# An antibody Fv against a firefly odorant-binding protein

A lysine stood at the centre of the site, on a helix that also presented a proline and a leucine, so that a positive charge lay beside nonpolar surface. It belonged to general odorant-binding protein 99a-like from Photinus pyralis, the target of the antibody Fv followed here. All structures and effects on binding came from a predictive model, not from laboratory measurement.

Target: MKNFILLSVVFCTSSAFRFIVNPLYAKSWDAMLDVHREECILESGVNRIEATTSVLTMNLPEDPQFKCFAKCVFQKWGFYDPITNSIDVDKITNSVMGVQKSVVEECFQQYINEVNQCEKVFSVVTCAISKLQSSLI

Starting design: VH: EVQLQQSGTVLARPGASVKMSCKASGYTDDLYEMHWVKQRPGQGLEWIGTIFMDNGITSYNQKFKGKAKLTAVTSASTAYMEVSSLTNEDSAVYYCTRDSFRDFAGFQYWGQGTSVTVSS VL: DVLMTQTPLSLPVSLGDQASISCRSSQSLYLGGLFYLLEWYLQKPGQSPKLLIYKASERFSGVPDRFSGSGSGTDFTLKISRVEAEDLGVYYCFQALGPSTFGGGTKLEIK

A model of the two together, with the target as the first chain:
Amino acid sequence: MKNFILLSVVFCTSSAFRFIVNPLYAKSWDAMLDVHREECILESGVNRIEATTSVLTMNLPEDPQFKCFAKCVFQKWGFYDPITNSIDVDKITNSVMGVQKSVVEECFQQYINEVNQCEKVFSVVTCAISKLQSSLI
Amino acid sequence: EVQLQQSGTVLARPGASVKMSCKASGYTDDLYEMHWVKQRPGQGLEWIGTIFMDNGITSYNQKFKGKAKLTAVTSASTAYMEVSSLTNEDSAVYYCTRDSFRDFAGFQYWGQGTSVTVSS
Amino acid sequence: DVLMTQTPLSLPVSLGDQASISCRSSQSLYLGGLFYLLEWYLQKPGQSPKLLIYKASERFSGVPDRFSGSGSGTDFTLKISRVEAEDLGVYYCFQALGPSTFGGGTKLEIK
């Protein structure tokens, strides 16, 4: 009796946020990632190519592993505390080139009720970059 | 090995424009900025501006806004600079150089320079 | 714009001497929590500039260890412990914080 195993190939097309920002900001942000990149790749299971190229190209994937990678680095930077579910707005604005305090506050408040911490951090990040991109017009 | 090849010497008249090129070859991708640097005879180096090859975003030294225009053809790994409304002050050697992709490790690759002479 | 002031403008030396070149910026070149965006270049007669030092103190590959960079904040120094004939030329400091700026240059020449 031979069992036929039907191998289903699932096409996994991850959508992504694509932004246009000052390349100096993107390079600065990537340099900050480098401090914790390997640790957060291991913790999140994110694709290594995503973890090494997404910020430089401003093409941020929406897969769960990348979102949790973002949360991991925010936690390691001391920007996000998962116990209190809070952010350190002053530390973020003092450390992250090109980011304004009011933008970080607005974006965090918009997602204050998000229960998934990886989704919350990723949504705050994409919200903030989106507002930065709009101000360049 | 990355190499930057610049276009040849230009003799121009006052009031004209010149467009020069810088082609990157060797192992290259689009995740770098091409920078442009001016040097008048017997004078120091001046940073003109930069263009990000991935998306064409530019940044300029305020002195050169409206004087220099940076563009790129990313599929050809070629950056261009146009210098307009030429005067004797624009007579210089113009270098292209690329940054050290992501790690802030300086300008490791330089073109040979394009000499521009503006004479009446 | 960040102003970059180099001293001296000309530095005559004998072979084997130590040479010291100063660069001062009008603003801190510290990239928040990371490093200083200060670079040193050498331009020999008839040549394109060449990178010597980046991040204030990191030697580029192939640069002899007689070259050293130091400094922090707004004050930076390039030292050559034993000047050789191939070290002649013009030295420039450069700030990479953007919009970028070169120093005025220091000509190293033999007495």

Numbering ran sequentially along each chain. At the start, heavy-chain E33 and D99 formed salt bridges with that lysine, target K27, while heavy-chain F104 lay against it. Each round altered the template, meaning the best design so far.

## Round 1: heavy-chain L31Y/I57V, light-chain L34K

Heavy-chain I57 rested on target I20 and P23, while heavy-chain L31 grazed target T57 and light-chain L34 grazed target A31. The variant came out far behind in the prediction. It had no reliable pose, so contacts could not explain the loss.

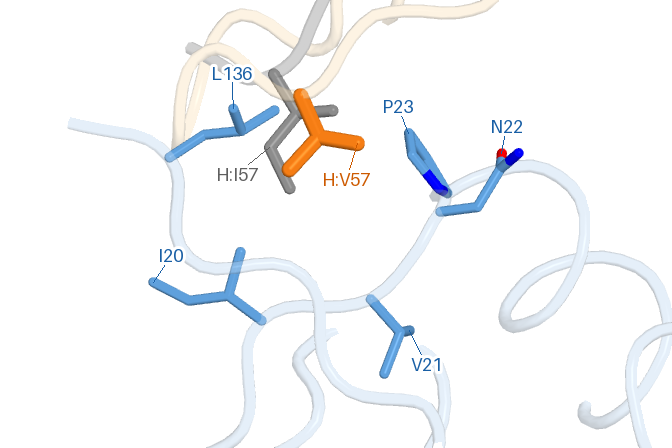
Heavy-chain I57V beside target I20, V21, N22 and P23, with the old side chain gray, the new one orange and the target blue. Throughout, dashed lines are the polar contacts of just the one model drawn; a bond that most other predictions lack is treated as absent in the text.

## Round 2: heavy-chain I57M/F104Y, light-chain L97F

Heavy-chain I57 met target I20 and P23, heavy-chain F104 covered target K27, S28 and A31, and light-chain L97 brushed target L24 and M97. These changes also finished far behind. The complex was too uncertain to single out a cause.

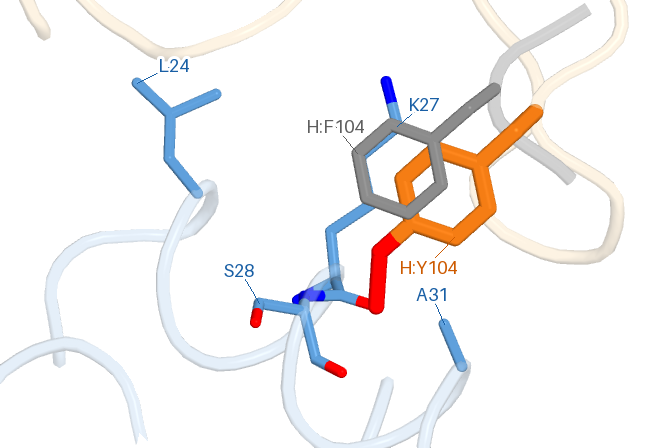
Heavy-chain F104Y with target L24, K27, S28 and A31.

## Round 3: heavy-chain F104M

Only the ring over target K27, S28 and A31 was replaced. The prediction put the variant about level with the template, which was kept. Methionine retained just the K27 contact, suggesting that the ring's wider coverage added little at this stage.

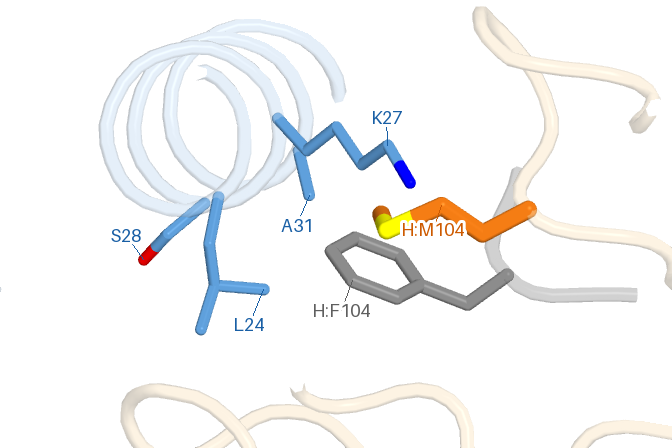
Heavy-chain F104M with target L24, K27, S28 and A31.

## Round 4: heavy-chain E33G/F52M/F101E

Heavy-chain E33 paired with target K27 and, like heavy-chain F52, touched target P23; heavy-chain F101 leaned on target L56. The design came out behind, without a dependable pose. Removing a salt bridge and placing a charge near leucine were both plausible costs.

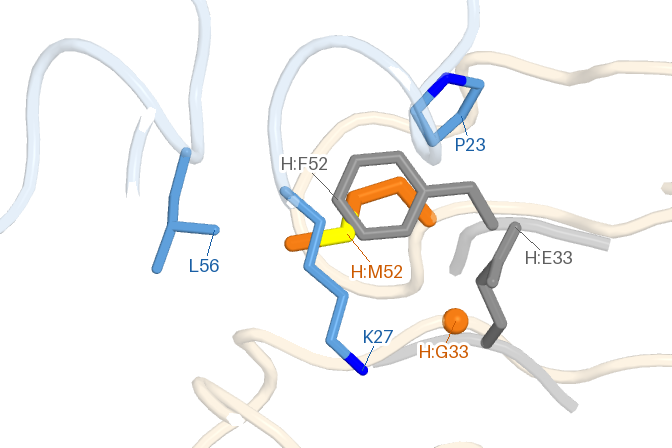
Heavy-chain E33G/F52M with target P23, K27 and L56.

## Round 5: light-chain G32M/G33T/G98D

None of these glycines had lasting contact with the target. Their replacements came out ahead in the prediction and entered the template. Light-chain M32 lay along target N94, S95, V96 and M97, with light-chain T33 skimming N94 and S95. Light-chain D98 hydrogen-bonded to target N22 and touched target L24. The added side chains probably engaged unused surface, though their individual shares were unknown.

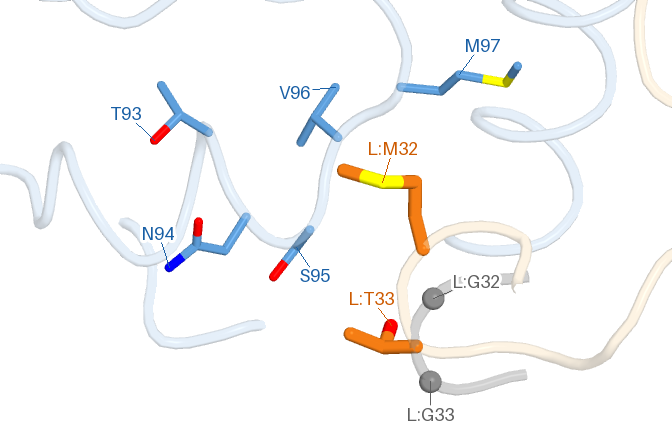
Light-chain G32M/G33T with target T93 through M97.

## Round 6: light-chain Y36D

This tyrosine made no persistent contact with the target. Aspartate left the design far behind in the prediction. It made no steady contact either, but the pose shifted: despite some new contacts elsewhere, heavy-chain R102 lost its salt bridge to target D30 and its hydrogen bond to the target T52 backbone. The tyrosine may have supported the binding loops from within the antibody.

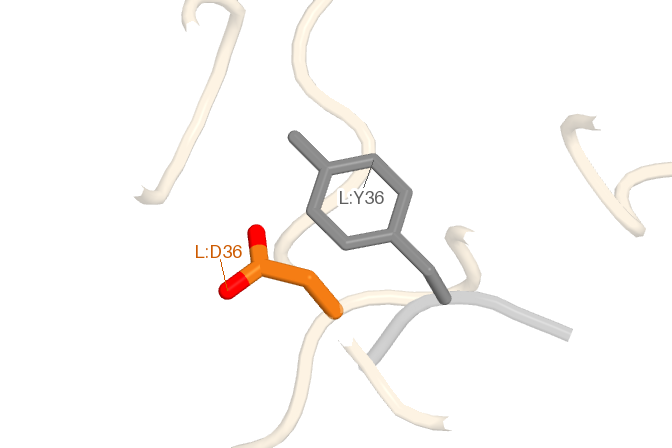
Light-chain Y36D, with no target residue near enough to draw.

## Round 7: heavy-chain I57V

Isoleucine spanned target I20 and P23. Valine, one carbon smaller, came out ahead and was carried forward. It kept P23 and released I20, while heavy-chain F104 lost target S28. These contacts did not explain the predicted gain, but the result pointed to the accompanying changes as the likelier trouble in round 1.

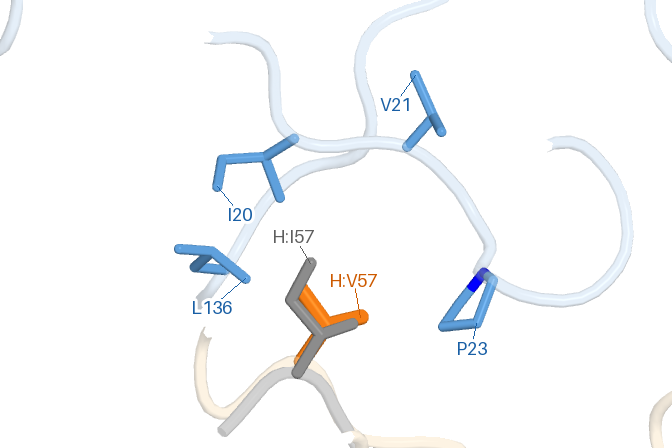
Heavy-chain I57V with target I20, V21, P23 and L136.

## Round 8: heavy-chain F101I, light-chain L31S/D98G

In the template, heavy-chain F101 touched target P23, K27 and L56, light-chain L31 met target S28 and M97, and light-chain D98 bonded to target N22. The prediction placed this variant far behind and gave no trustworthy pose. Reduced nonpolar contact and the missing hydrogen-bond acceptor could each have contributed.

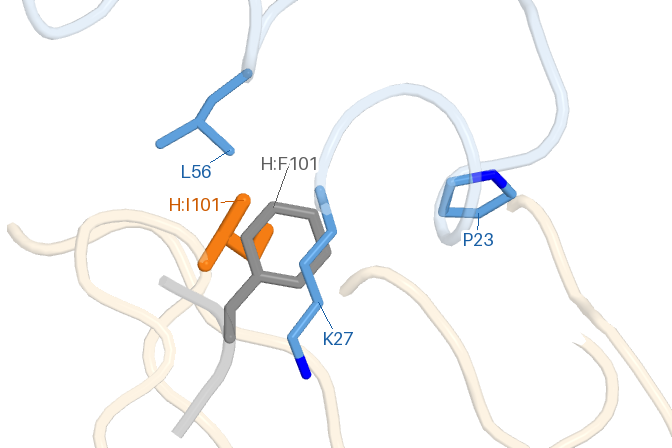
Heavy-chain F101I with target P23, K27 and L56.

## Round 9: heavy-chain F104Q, light-chain L34K/D98F

Heavy-chain F104 lay on target K27, light-chain L34 sat against target S28 and A31, and light-chain D98 held target N22. Together the changes fell far behind, with no settled pose. Polar side chains may have suited the two packing positions poorly, and phenylalanine could not replace the aspartate's hydrogen bond.

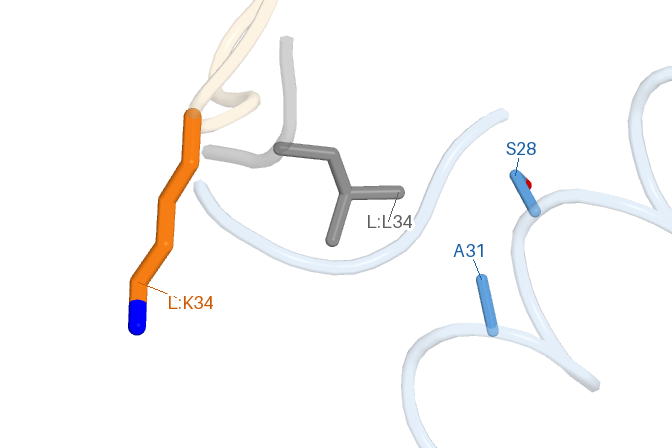
Light-chain L34K, laid onto the earlier design's pose, with target S28 and A31.

## Round 10: heavy-chain E33Q/N55G, light-chain D98E

Heavy-chain E33 touched target P23 and paired with K27, heavy-chain N55 grazed target I20, and light-chain D98 bonded to target N22. In the prediction, the combination came out far behind. Heavy-chain Q33 kept P23 but offered K27 only a hydrogen bond, and heavy-chain G55 brushed target R18. Light-chain E98 met target L24 without bonding to N22. The lost charge, the longer acid or a looser loop could have been responsible.

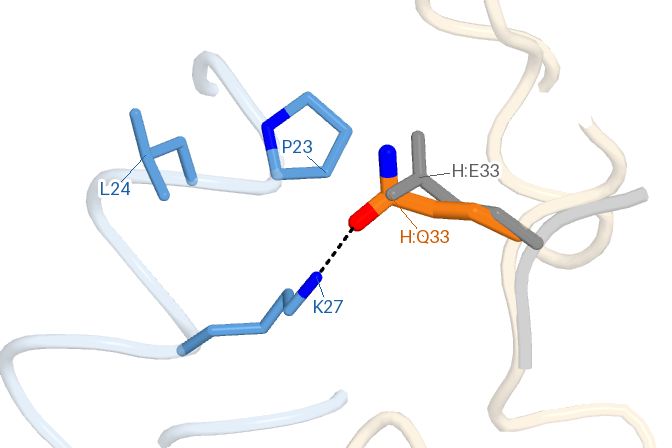
Heavy-chain E33Q with target P23, L24 and K27.

## Round 11: heavy-chain F52I/F101M, light-chain L31A

Both heavy-chain rings touched target P23, with F101 also reaching target K27 and L56; light-chain L31 met target S28 and M97. The variant ended far behind the template. Heavy-chain I52 kept P23, but heavy-chain M101 held only L56, and light-chain A31 lost steady contact. Thinner packing across both chains was a likely cause.

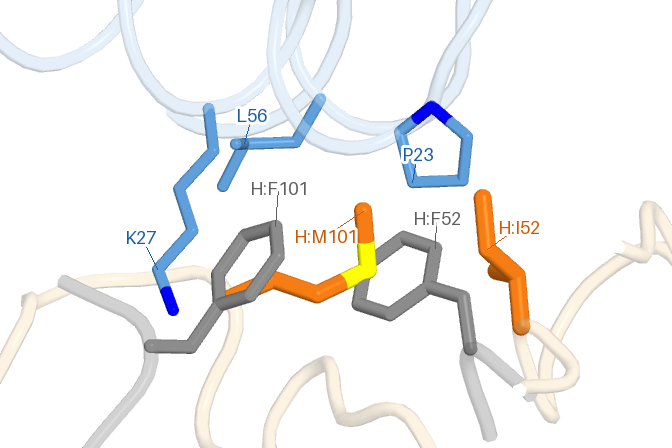
Heavy-chain F52I/F101M with target P23, K27 and L56.

## Round 12: heavy-chain D54L/F101M/D103G

Heavy-chain D54 rested on target T57 and heavy-chain F101 on target P23, K27 and L56, while heavy-chain D103 had no stable target partner. This set came out ahead in the prediction and became the template.

Leucine kept the T57 contact, and methionine this time preserved all of the ring's partners. The backbones of heavy-chain G103 and S100 now hydrogen-bonded to target K27, although heavy-chain R102 lost its salt bridge to target D30, along with its proximity to the like-charged target R37. Glycine may have let the loop close around the lysine, and leucine may have been easier to bury than aspartate, but neither change was tested alone.

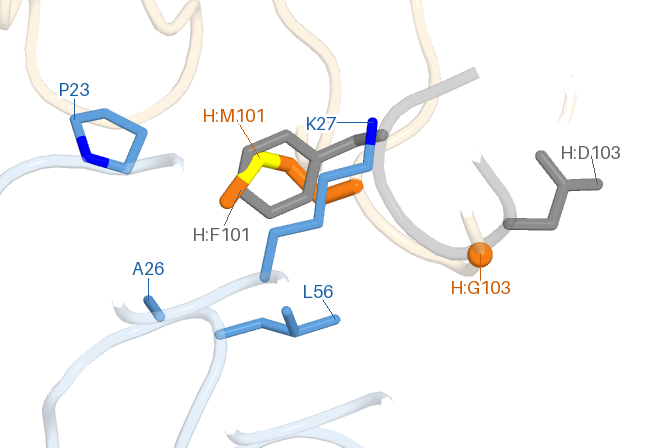
Heavy-chain F101M/D103G with target P23, A26, K27 and L56.

## Round 13: heavy-chain L54T

The new leucine lay against target T57. Threonine came out behind in the prediction. It scarcely reached T57, and the bond from heavy-chain G103 to target K27 disappeared, suggesting that a longer nonpolar side chain helped seat the neighbouring loop too.

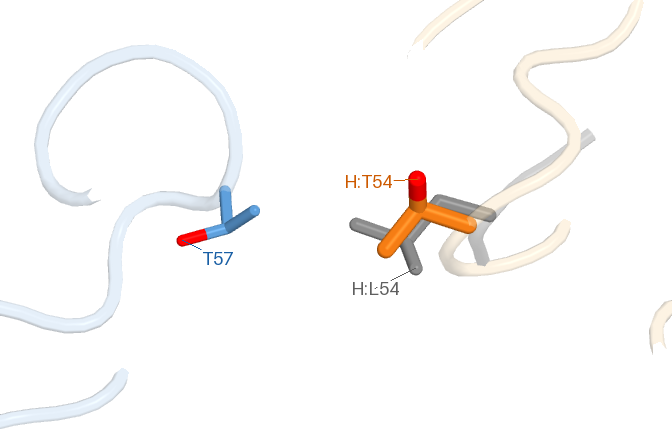
Heavy-chain L54T with target T57.

## Round 14: heavy-chain M101R/R102Y/F104Y

Heavy-chain M101 touched target P23, K27 and L56; heavy-chain R102 held target L56 and the T52 backbone; heavy-chain F104 covered target L24, K27, S28 and A31. Replacing them put the design far behind, with no credible pose. Arginine near the target lysine may have been repelled, and F104Y had now appeared in two large losses, though never alone.

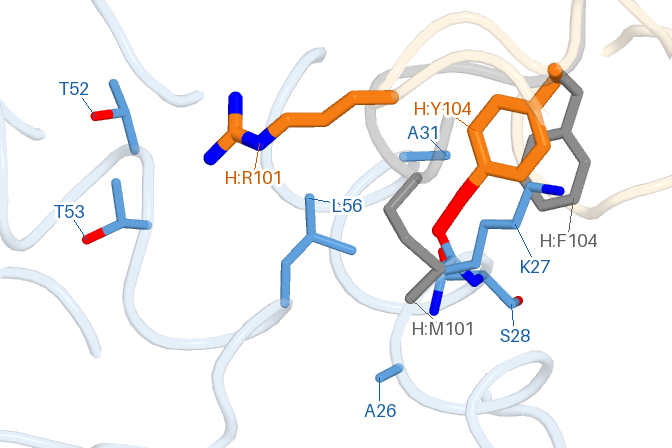
Heavy-chain M101R/F104Y with target K27, S28, A31, T52 and L56.

## Round 15: heavy-chain V57I/G103K/F104I

Heavy-chain V57 touched target P23, heavy-chain G103 bonded to target K27, and heavy-chain F104 spanned target L24, K27, S28 and A31. The prediction left this variant far behind. Heavy-chain I57 regained target I20, but heavy-chain K103 merely grazed K27 and heavy-chain I104 kept only K27 and A31. Losing the backbone bond, bringing like charges together and undoing round 7 could all have mattered.

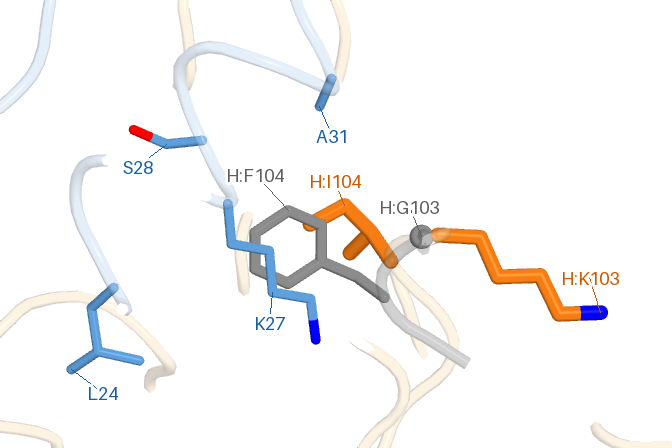
Heavy-chain G103K/F104I with target L24, K27, S28 and A31.

## The resulting design

The round 12 template was the best overall and came out far ahead of the start, with a confidently predicted interface. It carried heavy-chain D54L/I57V/F101M/D103G and light-chain G32M/G33T/G98D.

Final design: VH: EVQLQQSGTVLARPGASVKMSCKASGYTDDLYEMHWVKQRPGQGLEWIGTIFMLNGVTSYNQKFKGKAKLTAVTSASTAYMEVSSLTNEDSAVYYCTRDSMRGFAGFQYWGQGTSVTVSS VL: DVLMTQTPLSLPVSLGDQASISCRSSQSLYLMTLFYLLEWYLQKPGQSPKLLIYKASERFSGVPDRFSGSGSGTDFTLKISRVEAEDLGVYYCFQALDPSTFGGGTKLEIK

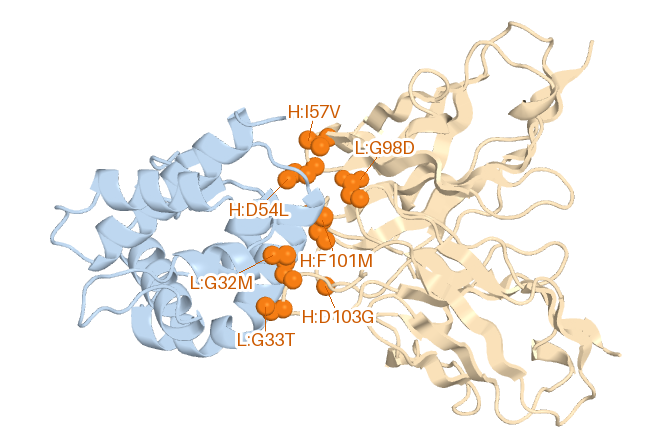
The final complex, with the target pale blue, the binder pale orange and side chains that differ from the start as orange spheres.

## What the target wanted

The predictions favored surrounding target K27 with a salt bridge from heavy-chain D99, backbone hydrogen bonds from heavy-chain S100 and G103, and nonpolar cover from heavy-chain M101 and F104. Nearby, the preferred design set heavy-chain F52 and a compact V57 on target P23, heavy-chain L54 on target T57, and heavy-chain R102 against the target T52 backbone.

The favored light chain offered nonpolar L31 and M32 to the surface around target M97, and a short acid, D98, to target N22.

The predictions argued directly against light-chain Y36D, despite its lack of target contact, and heavy-chain L54T. On the weaker evidence of combined changes, they also disfavored positive charges beside target K27, removing the charge of heavy-chain E33, shrinking light-chain L31, putting lysine at light-chain position 34, and replacing light-chain D98.